The target was the AlpA family phage regulatory protein from Turicimonas muris.

Target sequence: MYAQEPNLKQIRLKRVAEKLGCSVQRVYELMEEDKEFPIPTRYTARWVSFFECEIDAYIIKKAARTTGESIESLTERLLKASVFCYEYNKRVNKIKPAEVA

Starting minibinder: NSDDEKEKKIARRVLASVLQRYESSFKKSGKYDKELARVIAILLLSAADEDTNAESILKRLNSLIKKMSPETAKMLKQIKKSFIKEYKKAKSQ

All structures and changes in binding described here were computed rather than measured.

## Trial 1: Position 47

Substituting Ala47 to Ser in the binder's second helix left predicted binding about the same. Alanine had made no steady contact with the target, and serine only grazed target Ala45, so the added hydroxyl apparently found little to do. The starting design remained the template, the best design so far.

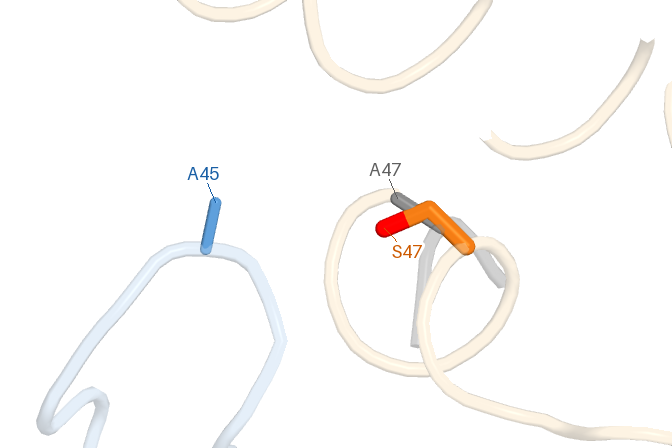
Ala47 to Ser beside target Ala45, with the old side chain in gray, the new one in orange and the target residue in blue. In every panel, a dashed line is a polar contact in that particular model; the discussion ignores those that don't recur across predictions.

## Trial 2: Positions 41, 45 and 60

With Ala41 to Tyr, Leu45 to His and Arg60 to His, computed binding went down. In the template's second helix, Ala41 rested on target Pro40, and Leu45 lay against target Tyr28, Met31, Pro40, Val48 and Phe50. Binder Arg60, in helix 3, hydrogen-bonded to target Gln25 and leaned on target Tyr28. Polar histidine may have suited the hydrophobic patch poorly, but the variant could not be placed reliably, leaving the cause open.

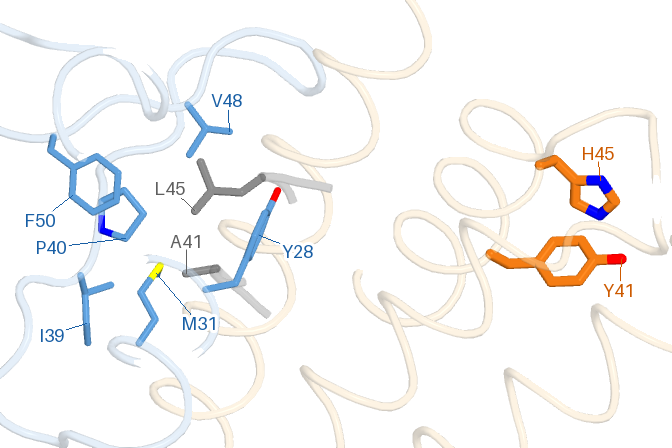
Leu45 to His and Ala41 to Tyr, overlaid on the template's pose near target Tyr28, Met31, Pro40 and Phe50.

## Trial 3: Position 23

The single substitution Glu23 to Ile, in helix 1, gave a predicted loss. Glutamate had formed a salt bridge with target Arg42, which isoleucine could not supply. The new pose was uncertain, but losing that charge pairing was a plausible explanation.

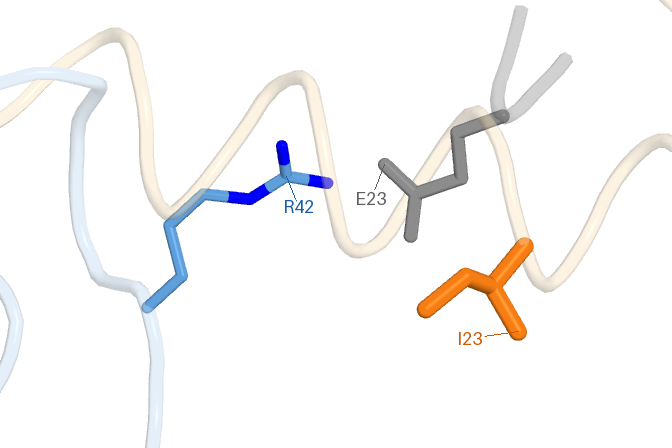
Glu23 to Ile, overlaid on the template's pose beside target Arg42.

## Trial 4: Positions 13 and 47

A variant carrying Arg13 to Phe in helix 1 and Ala47 to Lys in helix 2 was inferior by the score. Neither original residue had a steady partner on the target, and no dependable pose emerged, so the contacts did not explain the loss.

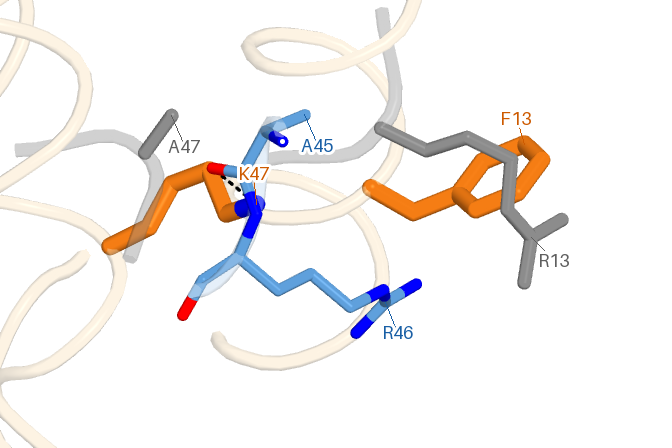
Ala47 to Lys and Arg13 to Phe, shown with target Ala45 and Arg46.

## Trial 5: Positions 44, 45 and 46

After Leu44 to Tyr, Leu45 to Ile and Ser46 to Glu, the design was predicted to bind worse. Along helix 2, Leu44 had lain against target Arg42, Leu45 had occupied the hydrophobic patch, and Ser46 had just reached target Tyr28. Isoleucine branches closer to the backbone than leucine and may have fitted less well, although the unresolved pose allowed no single substitution to be blamed.

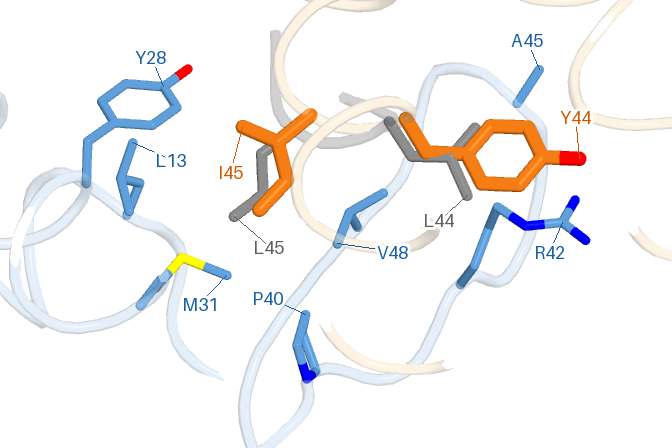
Leu45 to Ile and Leu44 to Tyr, with target residues including Tyr28, Met31 and Arg42.

## Trial 6: Position 46

The single substitution Ser46 to Met gave a predicted gain. Where serine had only brushed target Tyr28, methionine packed against it, and Asp49 in the adjoining binder loop gained a hydrogen bond to the same tyrosine. The longer, flexible, nonpolar side chain probably covered aromatic surface that serine had left exposed. This variant became the template.

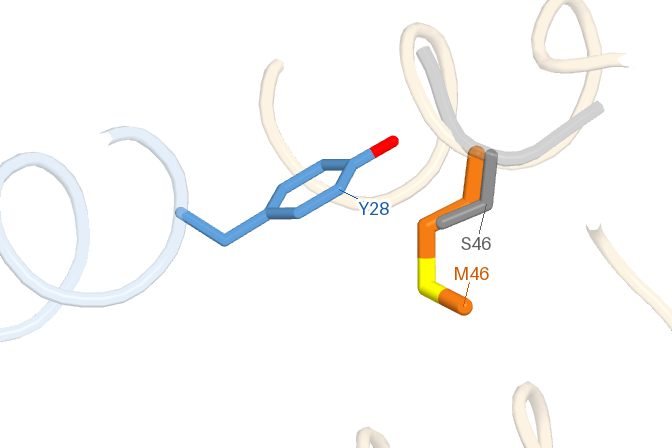
Ser46 to Met beside target Tyr28.

## Trial 7: Positions 38 and 49

Arg38 to Asn with Asp49 to Phe sent computed binding sharply down. From helix 2, Arg38 had hydrogen-bonded to the target backbone at Met31, Lys35 and Phe37, while binder Asp49 had bonded to target Tyr28. Asparagine lacks arginine's reach, and phenylalanine cannot replace a carboxylate as an acceptor. Either could have mattered, but the variant's placement was too uncertain to inspect.

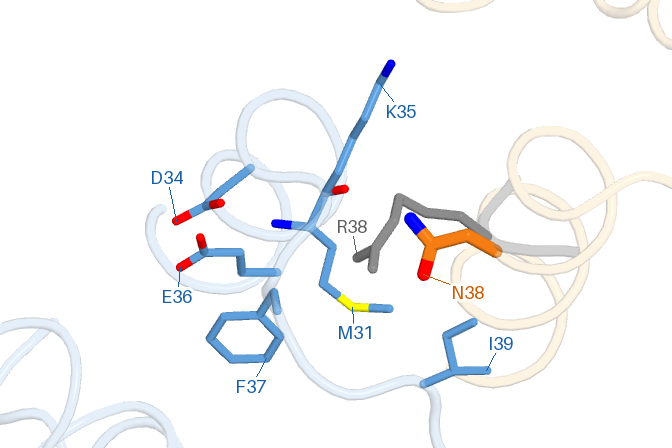
Arg38 to Asn, overlaid on the template's pose near target Met31, Lys35 and Phe37.

## Trial 8: Positions 23, 42 and 45

Combining Glu23 to Asn, Ile42 to Leu and Leu45 to Ile produced a large predicted loss. Asparagine removed the charge that had paired with target Arg42. The other substitutions reshaped helix 2 where it met the hydrophobic patch, with binder Ile42 having touched target Tyr28, Met31 and Glu32. No reliable pose was found, and the effects of charge and shape could not be separated.

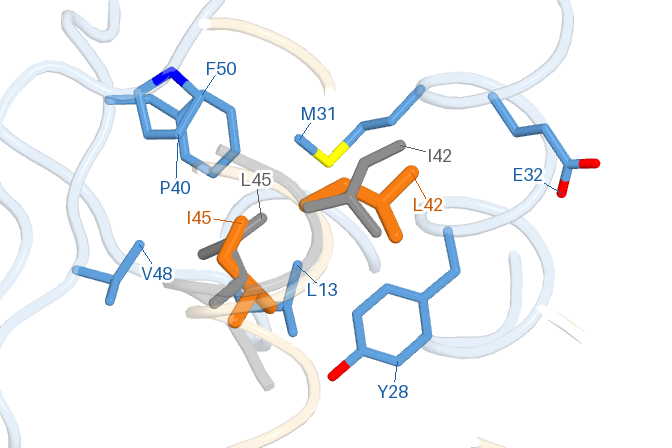
Leu45 to Ile and Ile42 to Leu, with target residues including Tyr28, Met31, Glu32 and Phe50.

## Trial 9: Positions 23 and 38

With Glu23 to Lys and Arg38 to Lys, the binder was predicted to bind far worse. The first reversed the charge facing target Arg42. The second kept its charge but gave up the broad guanidinium group that had bonded to the target backbone. Repulsion and lost hydrogen bonds were reasonable inferences, though there was no trustworthy pose to confirm them.

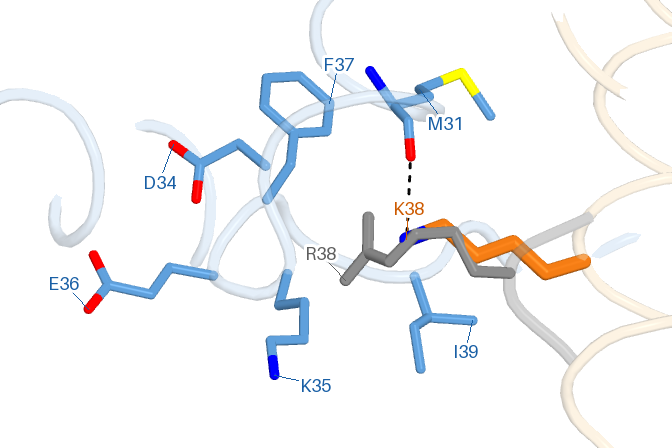
Arg38 to Lys near target Met31, Lys35 and Phe37.

## Trial 10: Positions 24 and 44

With Ser24 to Ala and Leu44 to Glu, computed binding went up greatly. Glutamate preserved leucine's packing against target Arg42 and added a salt bridge, while binder Glu23 lost its own bridge to that arginine. In helix 3, Ser63 gained a hydrogen bond to target Glu32, and Lys67 gained packing against it. Binder position 24, in helix 1, had no steady contact before or after, making Glu44 the likelier contributor, though it was not tested alone. Both substitutions entered the template.

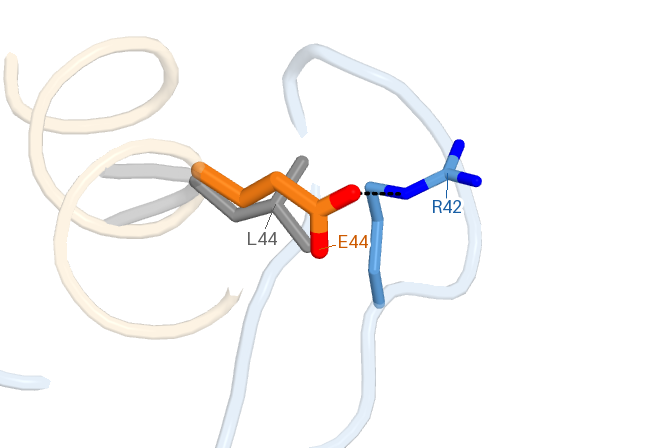
Leu44 to Glu beside target Arg42.

## Trial 11: Positions 29 and 31

Ser29 to Lys in helix 1 and Lys31 to Glu in the following loop left the design about level by the score. Neither position engaged the target in either form. Binder Glu23 recovered its bridge to target Arg42 without evident benefit, and the template was kept.

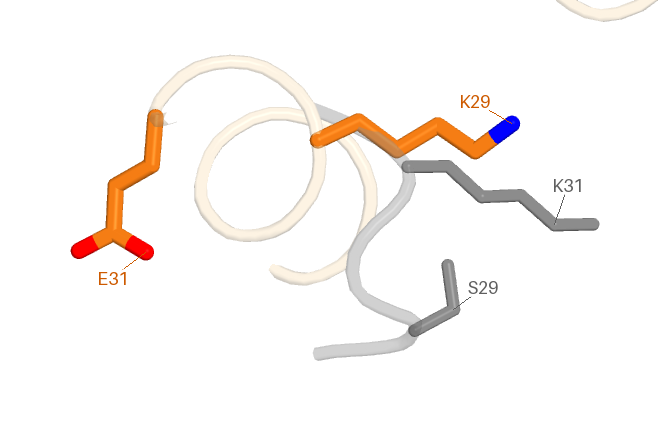
Ser29 to Lys and Lys31 to Glu, with the old binder overlaid on the new pose and no target residue near enough to draw.

## Trial 12: Positions 45 and 68

Leu45 to Thr with Met68 to Tyr brought a predicted loss. Threonine still touched target Leu13 and Tyr28 but lost leucine's contacts with target Met31, Val48 and Phe50. In the loop after helix 3, Tyr68 hydrogen-bonded to the backbone of target Glu32, a residue methionine had only skimmed. Poorer coverage of the hydrophobic patch probably outweighed both this bond and a restored salt bridge from binder Glu23.

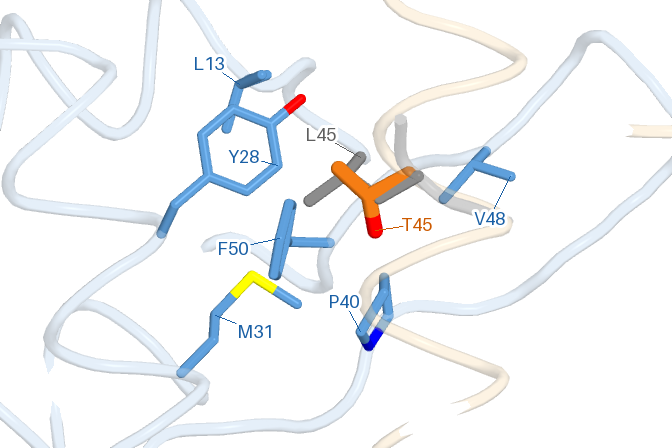
Leu45 to Thr among target Leu13, Tyr28, Met31, Pro40, Val48 and Phe50.

## Trial 13: Positions 23, 45 and 68

The combination of Glu23 to Asn, Leu45 to Met and Met68 to Val was inferior by the score. Met45 kept most of the patch, exchanging target Met31 for Pro40, while the faint contacts at binder positions 23 and 68 disappeared. Binder Asp49 also lost its packing against target Leu13, and binder Arg12 came near the like-charged target Arg46. Several small costs may have added up.

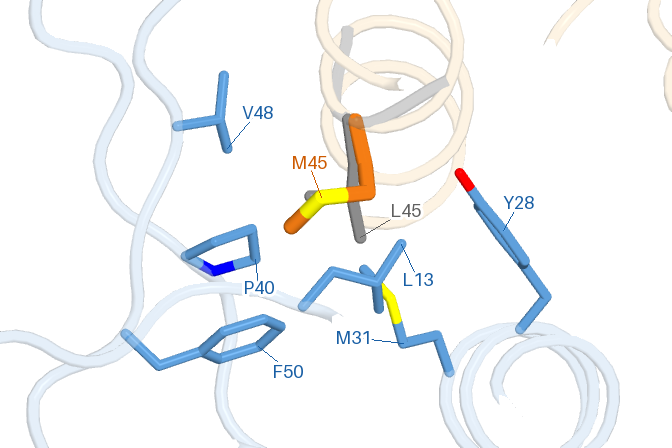
Leu45 to Met among target Leu13, Tyr28, Met31, Pro40, Val48 and Phe50.

## Trial 14: Positions 45, 47 and 64

After Leu45 to Ala, Ala47 to Leu and Leu64 to Phe, the design was predicted to bind far worse. In the template, Ala47 had scarcely met target Ala45, and Leu64 in helix 3 had rested on target Glu32. A methyl group at binder position 45 probably left the hydrophobic patch uncovered, but without a credible pose, crowding by the enlarged side chains could not be excluded.

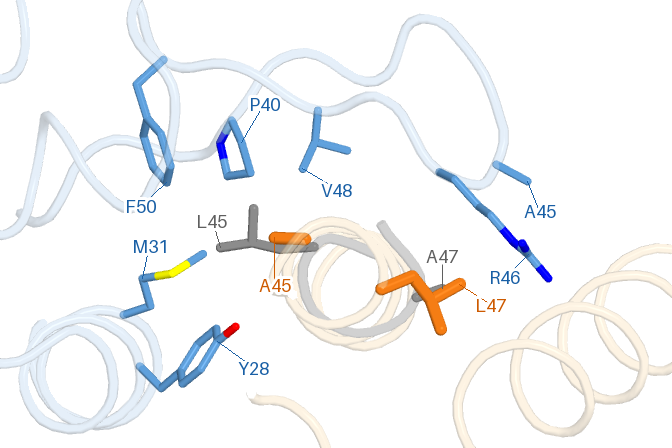
Leu45 to Ala and Ala47 to Leu, with target residues including Tyr28, Met31, Ala45 and Phe50.

## Trial 15: Positions 45, 47 and 48

Leu45 to Ile, Ala47 to Val and Ala48 to Gln together gave a large predicted loss. Isoleucine traded target Met31 for Pro40, and valine only grazed target Arg46. Binder Ala48 had sat against target Arg46 and Val48. Glutamine kept those contacts, reached target Trp47, and hydrogen-bonded to target Arg12 and the backbone of target Val48. These richer contacts did not account for the result, although altered fit or the cost of stripping water from glutamine may have contributed.

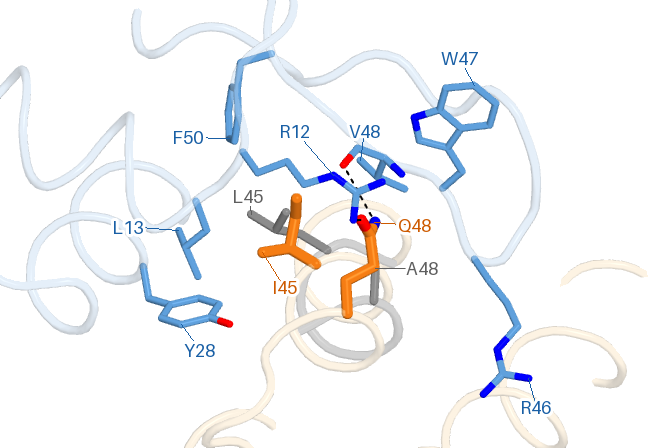
Leu45 to Ile and Ala48 to Gln, with target residues including Arg12, Tyr28, Arg46, Trp47 and Val48.

## Trial 16: Positions 13, 39 and 68

A variant carrying Arg13 to Ser, Val39 to Ala and Met68 to Tyr was superior by the score. Binder positions 13 and 39, in helices 1 and 2, had no steady target contacts before or after. Tyrosine replaced methionine's glancing touch on target Glu32 with packing and a hydrogen bond to its backbone. This plausibly helped, although it was never isolated, and in trial 12 any benefit may have been masked by Leu45 to Thr. All three substitutions passed into the template.

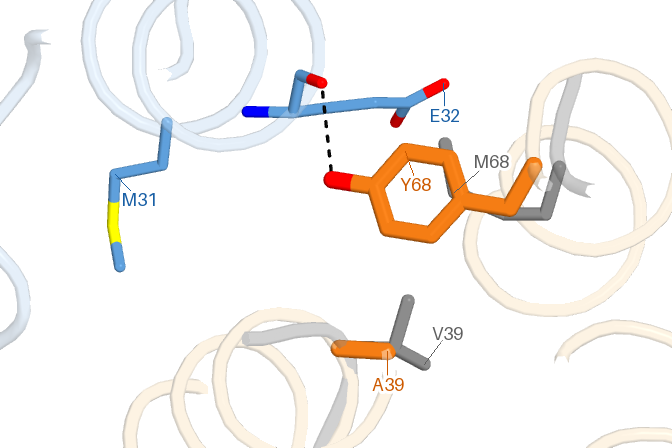
Met68 to Tyr and Val39 to Ala, shown with target Met31 and Glu32.

## Trial 17: Positions 44 and 48

With Glu44 to Lys and Ala48 to Leu, computed binding went down steeply. Lysine still lay against target Arg42, but the salt bridge gave way to neighbouring positive charges. Leucine touched target Arg46 and Val48 just as alanine had. Repulsion was the clearest candidate for the loss, though the added bulk may have shared in it. Neither substitution was kept.

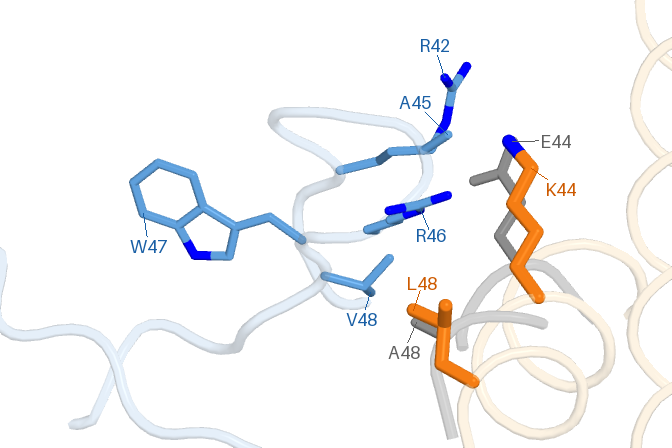
Ala48 to Leu and Glu44 to Lys near target Arg42, Arg46 and Val48.

## The final design and the target's preferences

The best design came from trial 16 and was predicted to bind far better than the start, with a confidently modelled interface. It carried Arg13 to Ser, Ser24 to Ala, Val39 to Ala, Leu44 to Glu, Ser46 to Met and Met68 to Tyr.

Final sequence: NSDDEKEKKIARSVLASVLQRYEASFKKSGKYDKELARAIAILELMAADEDTNAESILKRLNSLIKKYSPETAKMLKQIKKSFIKEYKKAKSQ

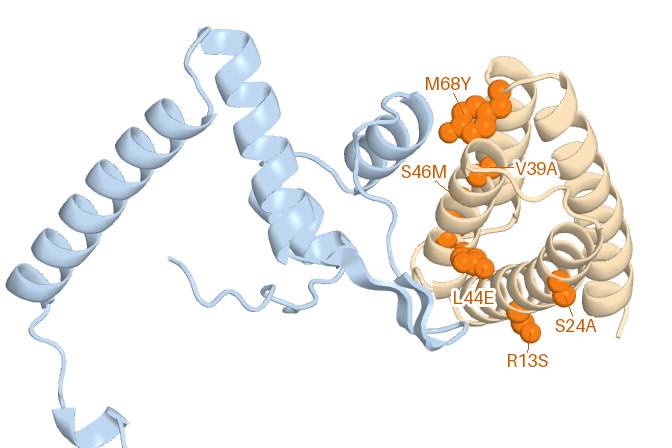
The final complex, with the target in pale blue, the binder in pale orange and side chains that differ from the start as orange spheres.

The predictions favored a nonpolar centre on binder helix 2. Leu45 covered target Leu13, Tyr28, Met31, Val48 and Phe50, supported by binder Ile42 and by Met46 against the target tyrosine. Small alanines at binder positions 41 and 48 completed this face. Every variant that replaced Leu45 or enlarged those alanines fared worse, although each also carried other substitutions.

Around that centre, the predictions favored complementary polar groups. The binder's acidic Glu23 and Glu44 faced target Arg42, its Arg38 reached the target backbone, and its Asp49 bonded to target Tyr28. Binder Arg60, Ser63, Leu64, Lys67 and Tyr68 surrounded target Glu32 with positive charge, hydrogen bonds and packing. The changes to avoid, by these predictions, were removing or reversing negative charge near target Arg42, shortening binder Arg38, and putting a smaller, more polar or differently shaped side chain in place of Leu45.